# Nanobody edits against UPF0102 protein KDE34_10815, position by position

## The two sequences and the site

The target is UPF0102 protein KDE34_10815 from an Anaerolineales bacterium; the chain used may be one domain of it. The binder is a nanobody.

Target sequence: MAERRQLGQWGERYAAQMLAGKGYRLLAQNWRCPAGEMDLIMQDGDALVFVEVKTRRGGWPGSPESALTEAKVTRLFAIVEHYLLQHDLSEECEWRVDAVAVELAADGTLRRCQHWPALSLDG

Starting nanobody: QVQLVESGGGLVQAGGSLRLSCAASGSIFSDNVMGWYRQAPGKQRELVAAIGSLGLTNYADSVKGRFTLSRDNAKNTVYLQMNSLKPEDTAVYYCNVLSEDKYWGQGTQVTVSS

Folding the sequences together gives this model.
């Protein structure tokens, strides 16, 4: 349980560094609101990017995209809504949701880090 | 038992307007993100617009600037104002809770003639 939490935190930090290498600027990490928690919130040019990070050791049983369930997408939208309201940002603010998958080998070495920009809210 | 009832569809000429309504039970509507979907014959159902409980809207690129989604929480109703309609907008339109598969209603037909 503690090891999984540390693994997730490591994956989030790794994802933030990888996205920073692509020119994204980190605005918040583990941002909380009544609807839940967002792993990373970043800026890509004029767009706010809300990033869900998944980290696994030993590979995925399915595709990383399929890990975004319908209920999870609804929660993500609600988190975005809270963030925009708290910062007095309007509907004209450009935003999107990205996913990052961090895969580790059984021995803990990084196997890959895959970034999916602009996930569909419909899944 | 729980129902979403779509209405307001019809036949219009290209460039015309329609206003769709979706009435939902309070238990479905309250605190949920509501979405409008459409399905053309032989195609998959697609999300057209979504609105959160606090009023945040999001639109598919194909309708942005032409469609406006709003909600009236007191009436448990969402409205889709469709302007500058194109033949490509022809479809059955459905409302539902965003990313939910079990509350689909009958939908409302929108037909846009050229």

Numbering runs straight along each chain, so the nanobody numbers are not from an antibody scheme. The structures and the binding outcomes below were all estimated by computer from predicted interfaces, and none of them has been measured.

In the starting model, the nanobody sits on a helical face of the target that carries T74, F77, E81 and L85, with W95 on a neighboring strand and E91 and L121 in loops. It is a greasy surface edged with acids. From CDR1, V33 packed against T74 and F77. From CDR2, L54 and L56 covered E81 and its hydrophobic neighbors, and L54, G55 and L56 each made a backbone hydrogen bond to E81. T57 hydrogen-bonded to E91, and N58 lay on F77 and L121. From CDR3, S99 hydrogen-bonded to the backbone of L121.

Each variant below was built on the current lead, meaning the best design up to that point.

## CDR2 and its neighbors over F77, E81 and E91

The first variant carried one edit, G52A in CDR2. In the G52A variant, the interaction with the target was predicted to be weakened, by a plain margin, so the starting design remained the current lead. G52 had only grazed the target's F77 and E81, and with alanine there the model no longer gave a trustworthy pose. The likely problem is size: even one extra methyl group may be too much where the loop passes this close to the helix.

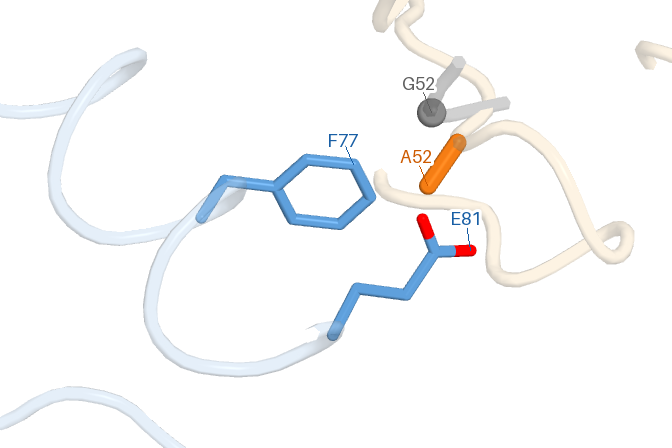
Close-up of G52A with the target's F77 and E81, showing the old side chain in gray, the new one in orange and the target's residues in blue. These views use one predicted model apiece and draw its polar contacts as dashes; the text follows the consensus of the predictions, so the two can differ.

Next came a triple variant: T57L and N58Q in CDR2, with E100F in CDR3. With T57L, N58Q and E100F together, the predicted association of this binder with the target seems to deteriorate sharply, and the lead stayed put. T57 had hydrogen-bonded to the target's E91 and N58 had packed on F77 and L121, while E100 had no steady contact. No dependable pose came back, so the three effects can't be separated. One plausible cost is at 57, where leucine's side chain cannot hydrogen-bond to E91.

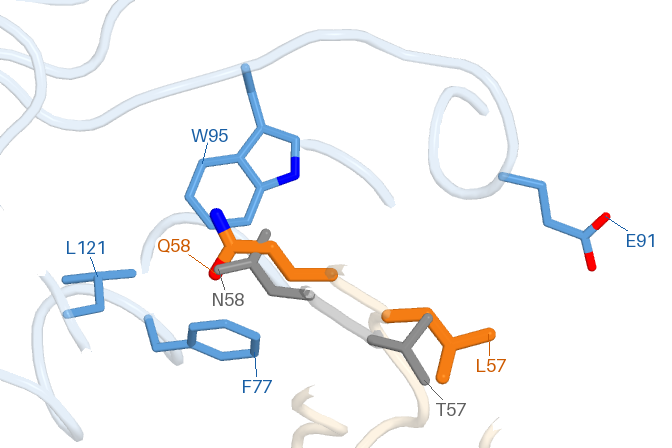
Close-up of T57L and N58Q with the target's F77, E91, W95 and L121.

The next variant joined V33F in CDR1 to L98N and D101H in CDR3. Taken together, V33F, L98N and D101H appear to disfavor binding strongly in the prediction, and the lead was unchanged. V33 had packed on the target's T74 and F77, L98 had brushed E70, T74 and F77, and D101 had touched nothing steadily. The variant's own pose was too uncertain to read new contacts from. A fair inference is that polar asparagine suits the greasy surroundings of position 98 less well than leucine, though the trio doesn't isolate it.

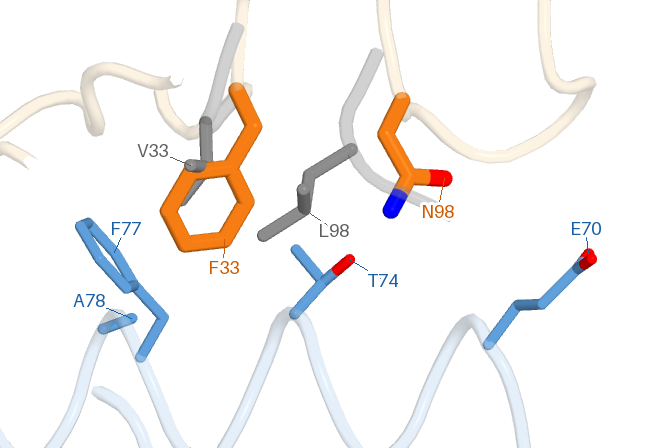
Close-up of V33F and L98N, laid onto the earlier design's pose, with the target's E70, T74, F77 and A78.

S53P, in CDR2, was tried alone. In the S53P variant, the interaction with the target was predicted to be strengthened, by a plain margin, and this design became the current lead. Residue 53 itself hardly changed its role, since serine and proline alike only skimmed the target's E81. The new contacts appeared at the binder's D61, which now hydrogen-bonded to S120 and made a backbone hydrogen bond to D122, although its negative charge also sat close to that of D122. The contacts don't show how an edit at 53 produced this.

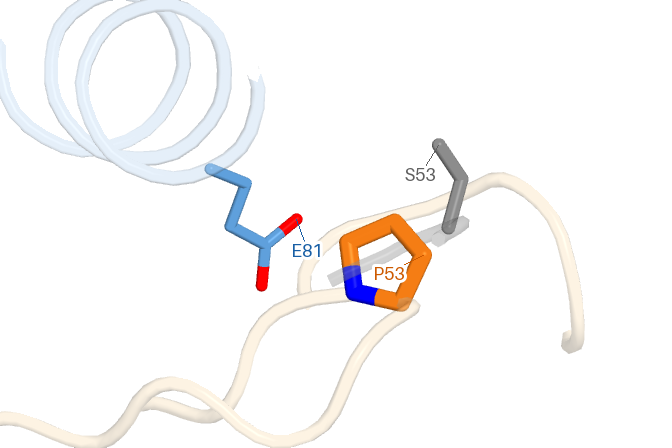
Close-up of S53P with the target's E81.

## L56 and the residues around it, near W95

The next variant, built on the S53P lead, combined G52A and L56A in CDR2 with S99G in CDR3. With G52A, L56A and S99G, the modelled association of this binder with the target seems to deteriorate badly, so S53P stayed in the lead. L56 had packed on the target's V80, E81, L84 and W95, and S99 had made a backbone hydrogen bond to E70; G52 still only grazed F77 and E81. The new pose wasn't reliable. Trimming leucine to alanine probably gave up hydrophobic cover, but the blame can't be divided among the three.

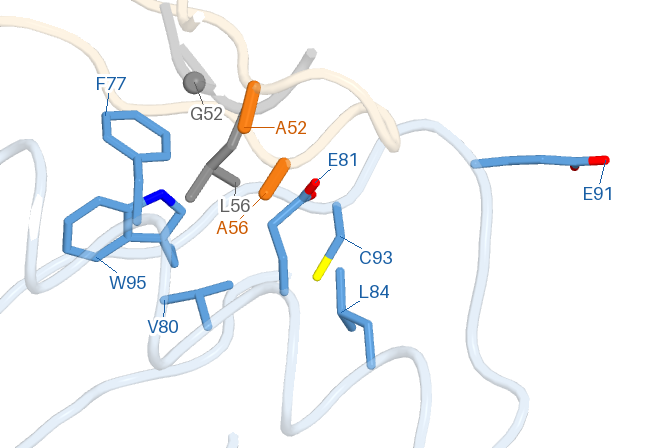
Close-up of G52A and L56A with the target's F77, V80, E81, L84, E91, C93 and W95.

Another triple followed: D31G in CDR1 with G52A and L56A in CDR2. Taken together, D31G, G52A and L56A appear, by prediction, to disfavor binding by a large margin, and the lead held. D31 had no steady contact to lose. The other two positions gave up the same starting contacts as before, G52's light touch on the target's F77 and E81 and L56's packing on V80, E81, L84 and W95, and again no confident placement emerged. The smaller side chain at 56 is a reasonable suspect, not a proven one.

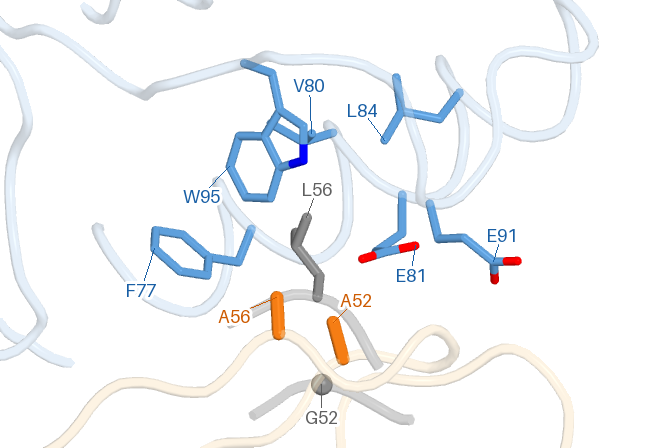
Close-up of G52A and L56A with the target's F77, V80, E81, L84, E91 and W95.

L56A was then tested by itself. In the L56A variant, the interaction with the target was predicted to be much weakened, and the lead did not change. This time the contacts could be read. A56 made a backbone hydrogen bond to the target's E81 and still packed on W95, but the packing on V80, E81 and L84 was gone. N58 picked up W95. Elsewhere, D61 lost its hydrogen bond to S120 and moved away from the like charge of D122, and L98 no longer packed on E70. The simplest inference is that alanine was too small to fill leucine's place in this design.

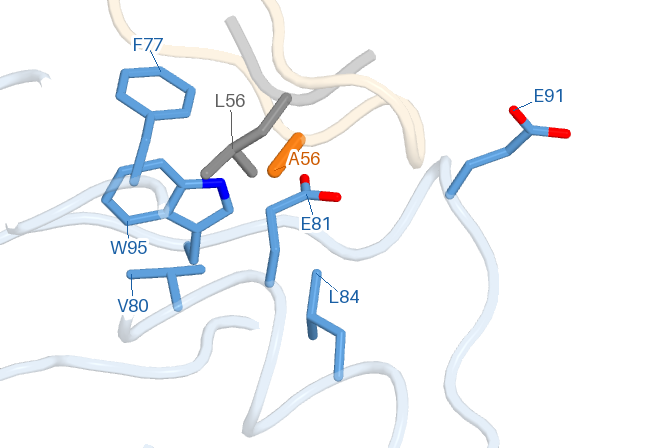
Close-up of L56A with the target's F77, V80, E81, L84, E91 and W95.

The next variant carried V33M in CDR1 and G52S and L54K in CDR2. With V33M, G52S and L54K, the association of this binder with the target is predicted to deteriorate severely, leaving the lead as it was. V33 had packed on the target's T74 and F77. L54 had packed on E81, L85 and E91 and made a backbone hydrogen bond to E81. The model gave no firm pose for the replacement. Lysine could in principle attract E81 and E91, but it is a poor substitute for leucine against L85, which may be part of the loss.

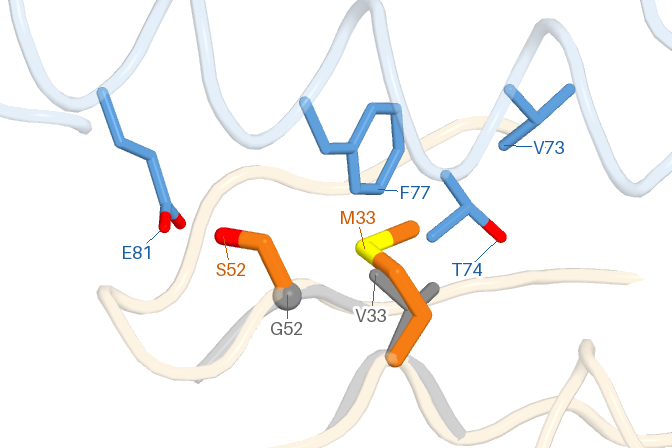
Close-up of V33M and G52S, laid onto the earlier design's pose, with the target's V73, T74, F77 and E81.

## CDR2 and CDR3 between E70 and L121

N58D and Y59K in CDR2 were combined with L98R in CDR3. Taken together, N58D, Y59K and L98R appear to disfavor binding strongly in the model, and the lead was kept. N58 had packed on the target's F77, Y59 had lightly touched S120 and L121, and L98 had packed on E70 and V73. Nothing trustworthy could be said about the new contacts. Putting three charged side chains in place of uncharged ones probably cost hydrophobic contact, even though arginine at 98 would have had E70 nearby.

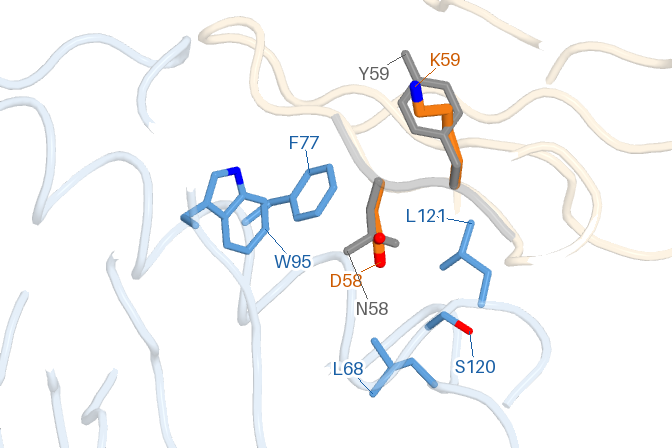
Close-up of N58D and Y59K, laid onto the earlier design's pose, with the target's L68, F77, W95, S120 and L121.

S99G, in CDR3, was a single edit. In the S99G variant, the interaction with the target was predicted to be greatly weakened, so the lead remained. In the lead, S99 had used its backbone, not its side chain, to hydrogen-bond to the target's E70. Glycine has a backbone too, so the listed contact does not explain the size of the drop, and the variant's pose was too uncertain to help.

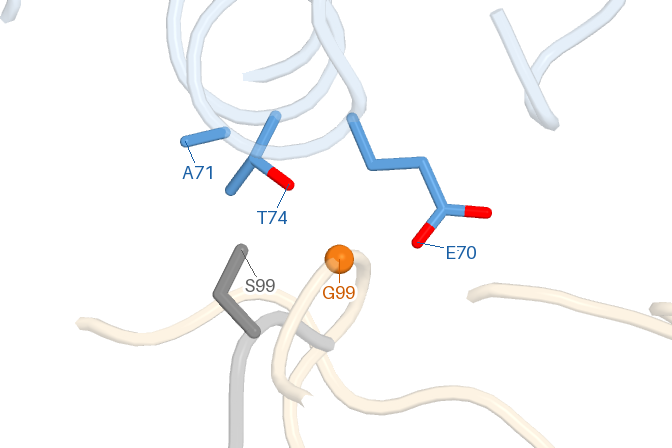
Close-up of S99G with the target's E70, A71 and T74.

The next variant put V33D in CDR1 alongside L56G and T57I in CDR2. With V33D, L56G and T57I, the predicted association of this binder with the target seems to deteriorate heavily, and the lead stood. V33 had packed on the target's T74 and F77, and L56 on V80, E81, L84 and W95. T57, which no longer bonded to E91 in this lead, merely brushed F77 and W95. The pose was lost. A charged aspartate facing F77, plus the absence of any side chain at 56, would be expected to hurt hydrophobic packing.

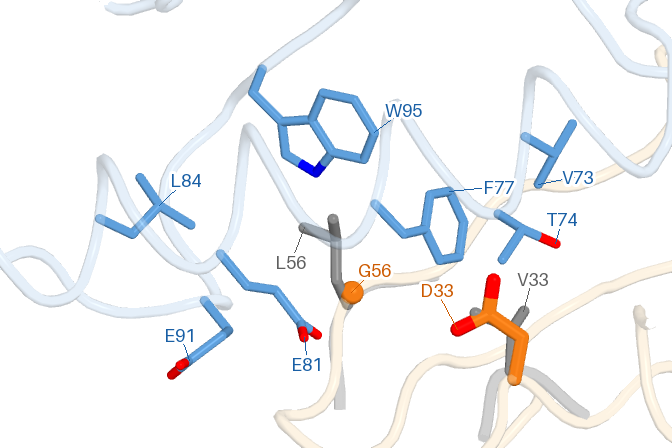
Close-up of V33D and L56G, laid onto the earlier design's pose, with the target's V73, T74, F77, E81, L84, E91 and W95.

L56N and N58W in CDR2 were paired with S99H in CDR3. Taken together, L56N, N58W and S99H appear to disfavor binding by a wide margin, according to the prediction, and the lead was not replaced. The contacts at stake were L56's packing on the target's V80, E81, L84 and W95, N58's on F77, and the S99 backbone hydrogen bond to E70. None could be traced in the variant, whose pose was unreliable. Polar asparagine probably replaced leucine poorly; whether tryptophan at 58 helped or harmed is hidden by its companions.

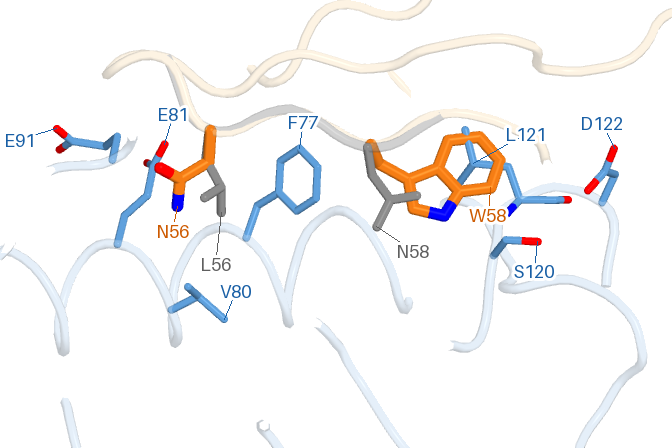
Close-up of L56N and N58W, laid onto the earlier design's pose, with the target's F77, V80, E81, E91, S120, L121 and D122.

The following variant combined D31G in CDR1 with L56A and N58M in CDR2. In the D31G, L56A and N58M variant, the interaction with the target was predicted to be greatly strengthened, and it became the current lead, still carrying S53P. Residue 31 had no steady contact before or after. A56 kept E81 and W95, with a backbone hydrogen bond to E81, but lost V80 and L84. M58 spread over the target's L68, F77, W95 and L121, where N58 had packed only on F77. G55 also gained a backbone hydrogen bond to E81, and Y59 a backbone-to-backbone one with L121. Long, hydrophobic methionine likely suits this greasy patch. L56A alone had fared badly, so it doesn't account for the gain by itself, but N58M and D31G were never tested singly.

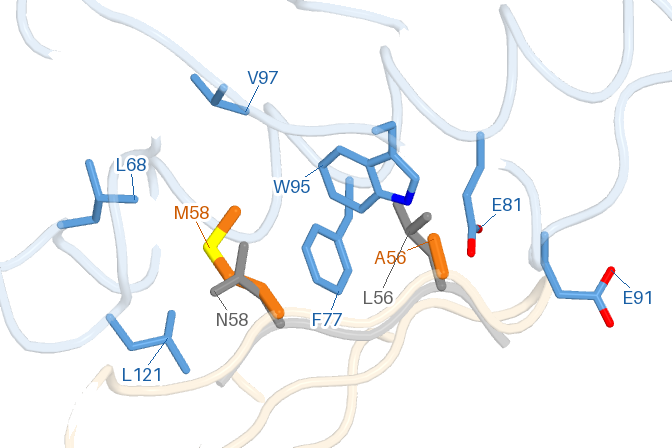
Close-up of L56A and N58M with the target's L68, F77, E81, E91, W95, V97 and L121.

## The CDR2 tip against E81, E91 and W95

On this new lead, three adjacent CDR2 edits were made: G55K, A56H and T57V. With G55K, A56H and T57V, the association of this binder with the target seems to deteriorate, by a plain margin in the prediction, and the lead was retained. H56 gained side-chain hydrogen bonds to the backbones of the target's E91 and C93 and another to W95, which it also packed on. But the backbone hydrogen bonds to E81 from residues 54, 55 and 56 all disappeared, L54 came off L85, and K55 and V57 held no steady contact. The new polar contacts probably did not repay those losses.

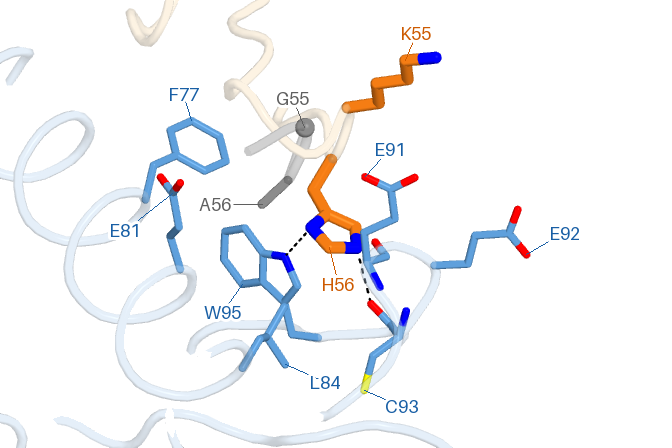
Close-up of G55K and A56H with the target's F77, E81, L84, E91, E92, C93 and W95.

A56I, T57W and Y59H, all in CDR2, came next. Taken together, A56I, T57W and Y59H appear to disfavor binding strongly in the model, so the lead stayed. I56 kept the backbone hydrogen bond to the target's E81 and packed more widely, on E81, L84, L85, S90 and W95. W57 only skimmed F77 and W95, as T57 had. H59 lost the backbone pairing with L121. The whole pose shifted: Y37 lost its hydrogen bond and packing on E70, and M58 came off L68. Bulkier side chains at 56 and 57 may have pushed the binder out of place, though the trio doesn't say which one mattered.

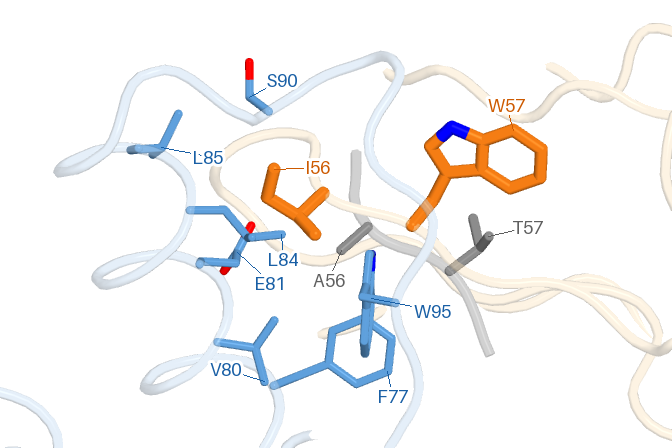
Close-up of A56I and T57W with the target's F77, V80, E81, L84, L85, S90 and W95.

The next variant placed acids at three positions: P53E and Y59D in CDR2 and L98D in CDR3. In the P53E, Y59D and L98D variant, the interaction with the target was predicted to be severely weakened, and the lead carried on. P53 had skimmed the target's E81, Y59 had paired backbone to backbone with L121, and L98 had packed on E70 and V73. No usable pose was returned. Like-charge repulsion is the natural inference, since positions 53 and 98 lie against E81 and E70.

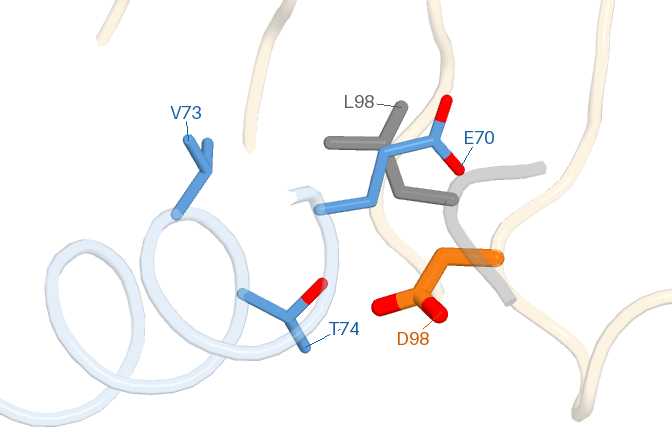
Close-up of L98D, laid onto the earlier design's pose, with the target's E70, V73 and T74.

L54M, G55R and A56L, again in CDR2, were made together. With L54M, G55R and A56L, the predicted association of this binder with the target seems to hold at about the same level, and the lead was not replaced. M54 kept its backbone hydrogen bond to the target's E81 and its packing on E81 and L85, adding L84 and E91. R55 lost its backbone bond to E81 and barely met E91. L56 lost its own bond to E81 but packed on F77, V80, L84, E91 and W95. The wider hydrophobic contact probably offset the lost hydrogen bonds.

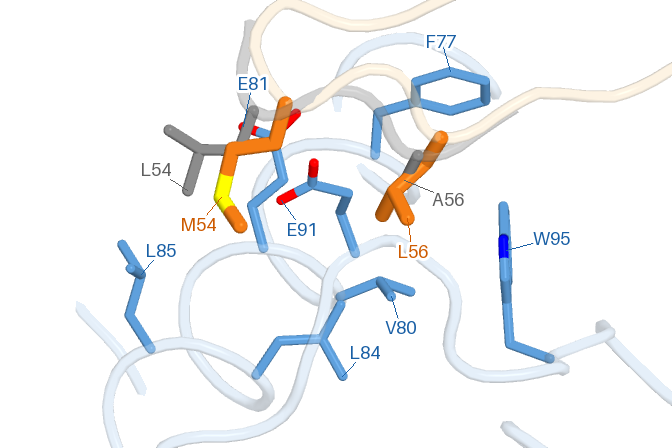
Close-up of L54M and A56L with the target's F77, V80, E81, L84, L85, E91 and W95.

## L98 of CDR3, beside E70 and V73

L98I was tried as a single edit. Taken on its own, L98I appears to be binding-neutral in the prediction, and the lead stayed as it was. I98 still packed on the target's E70 and gained a backbone hydrogen bond to T74, but it left V73, and the binder's V33 came off T74. Isoleucine is as large and as hydrophobic as leucine, which fits the small net effect.

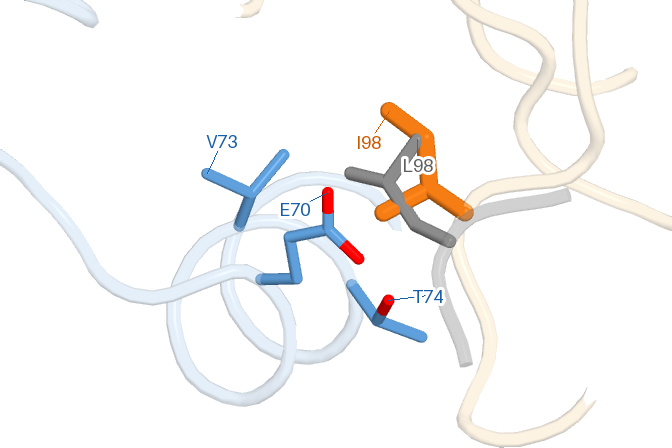
Close-up of L98I with the target's E70, V73 and T74.

L98A was also a single edit. In the L98A variant, the interaction with the target was predicted to be greatly weakened, and the lead was kept. A98 lost the packing on the target's E70 and V73 and only just reached T74, while L54 came off L85. Alanine is probably too short to fill this place.

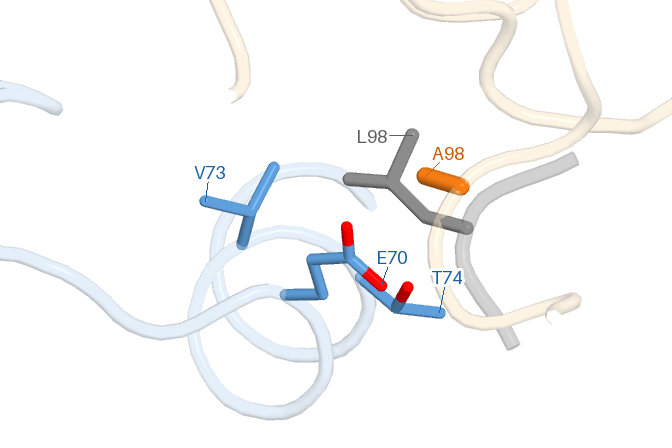
Close-up of L98A with the target's E70, V73 and T74.

## The final design

The best design overall was therefore the one carrying D31G, S53P, L56A and N58M. It is predicted to bind far better than the starting nanobody, and its modelled interface is held with moderate confidence.

Final nanobody: QVQLVESGGGLVQAGGSLRLSCAASGSIFSGNVMGWYRQAPGKQRELVAAIGPLGATMYADSVKGRFTLSRDNAKNTVYLQMNSLKPEDTAVYYCNVLSEDKYWGQGTQVTVSS

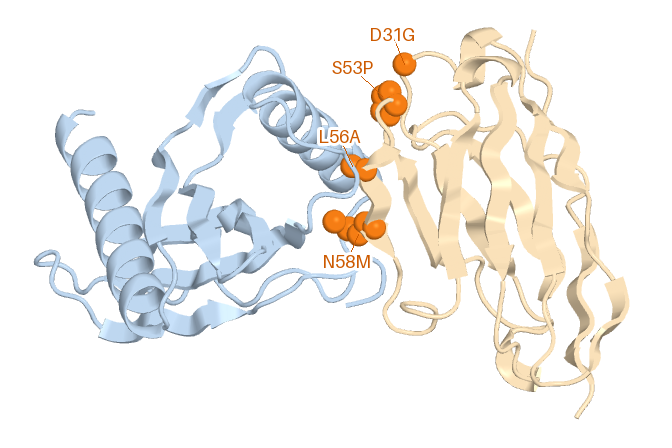
The whole final complex, with the target in pale blue, the binder in pale orange and the side chains that differ from the start as orange spheres.

## What this target wants from a binder

The predictions favor a hydrophobic core with a few well-placed polar contacts around it. At 98, they favor a full-sized aliphatic side chain: leucine and isoleucine scored alike, alanine alone fell far behind, and asparagine, arginine and aspartate all appeared in groups that did much worse. At 58, methionine across L68, F77, W95 and L121 came with the largest gain, while glutamine, aspartate and tryptophan sat in failing groups. None of these was tested alone.

Position 56 depends on its surroundings. Cutting leucine to alanine was costly by itself, yet alanine works in the final design beside M58, and leucine was tolerated there along with L54M and G55R. At 54, leucine or methionine seems suitable against E81 and L85; lysine appeared only in a poor group. V33 is best left alone, since phenylalanine, methionine and aspartate all came in losing combinations.

Small residues matter too. G52 had no room even for alanine in the starting design, and S99 did not tolerate glycine, for reasons the contacts leave open. Proline at 53 was a plain gain. Backbone hydrogen bonds to E81 from 54 to 56 look useful but not strictly required, as some were lost without a predicted penalty when hydrophobic contact grew.

Finally, mind the charge. The target presents E70, E81, E91 and D122, so added acids are a poor bet. In the final model K102 forms a salt bridge with E70, and Y37 hydrogen-bonds to the same residue; both seem worth keeping, though neither was edited. D61 is more ambiguous, bonding to S120 while sitting near the like charge of D122, and it too remains untested.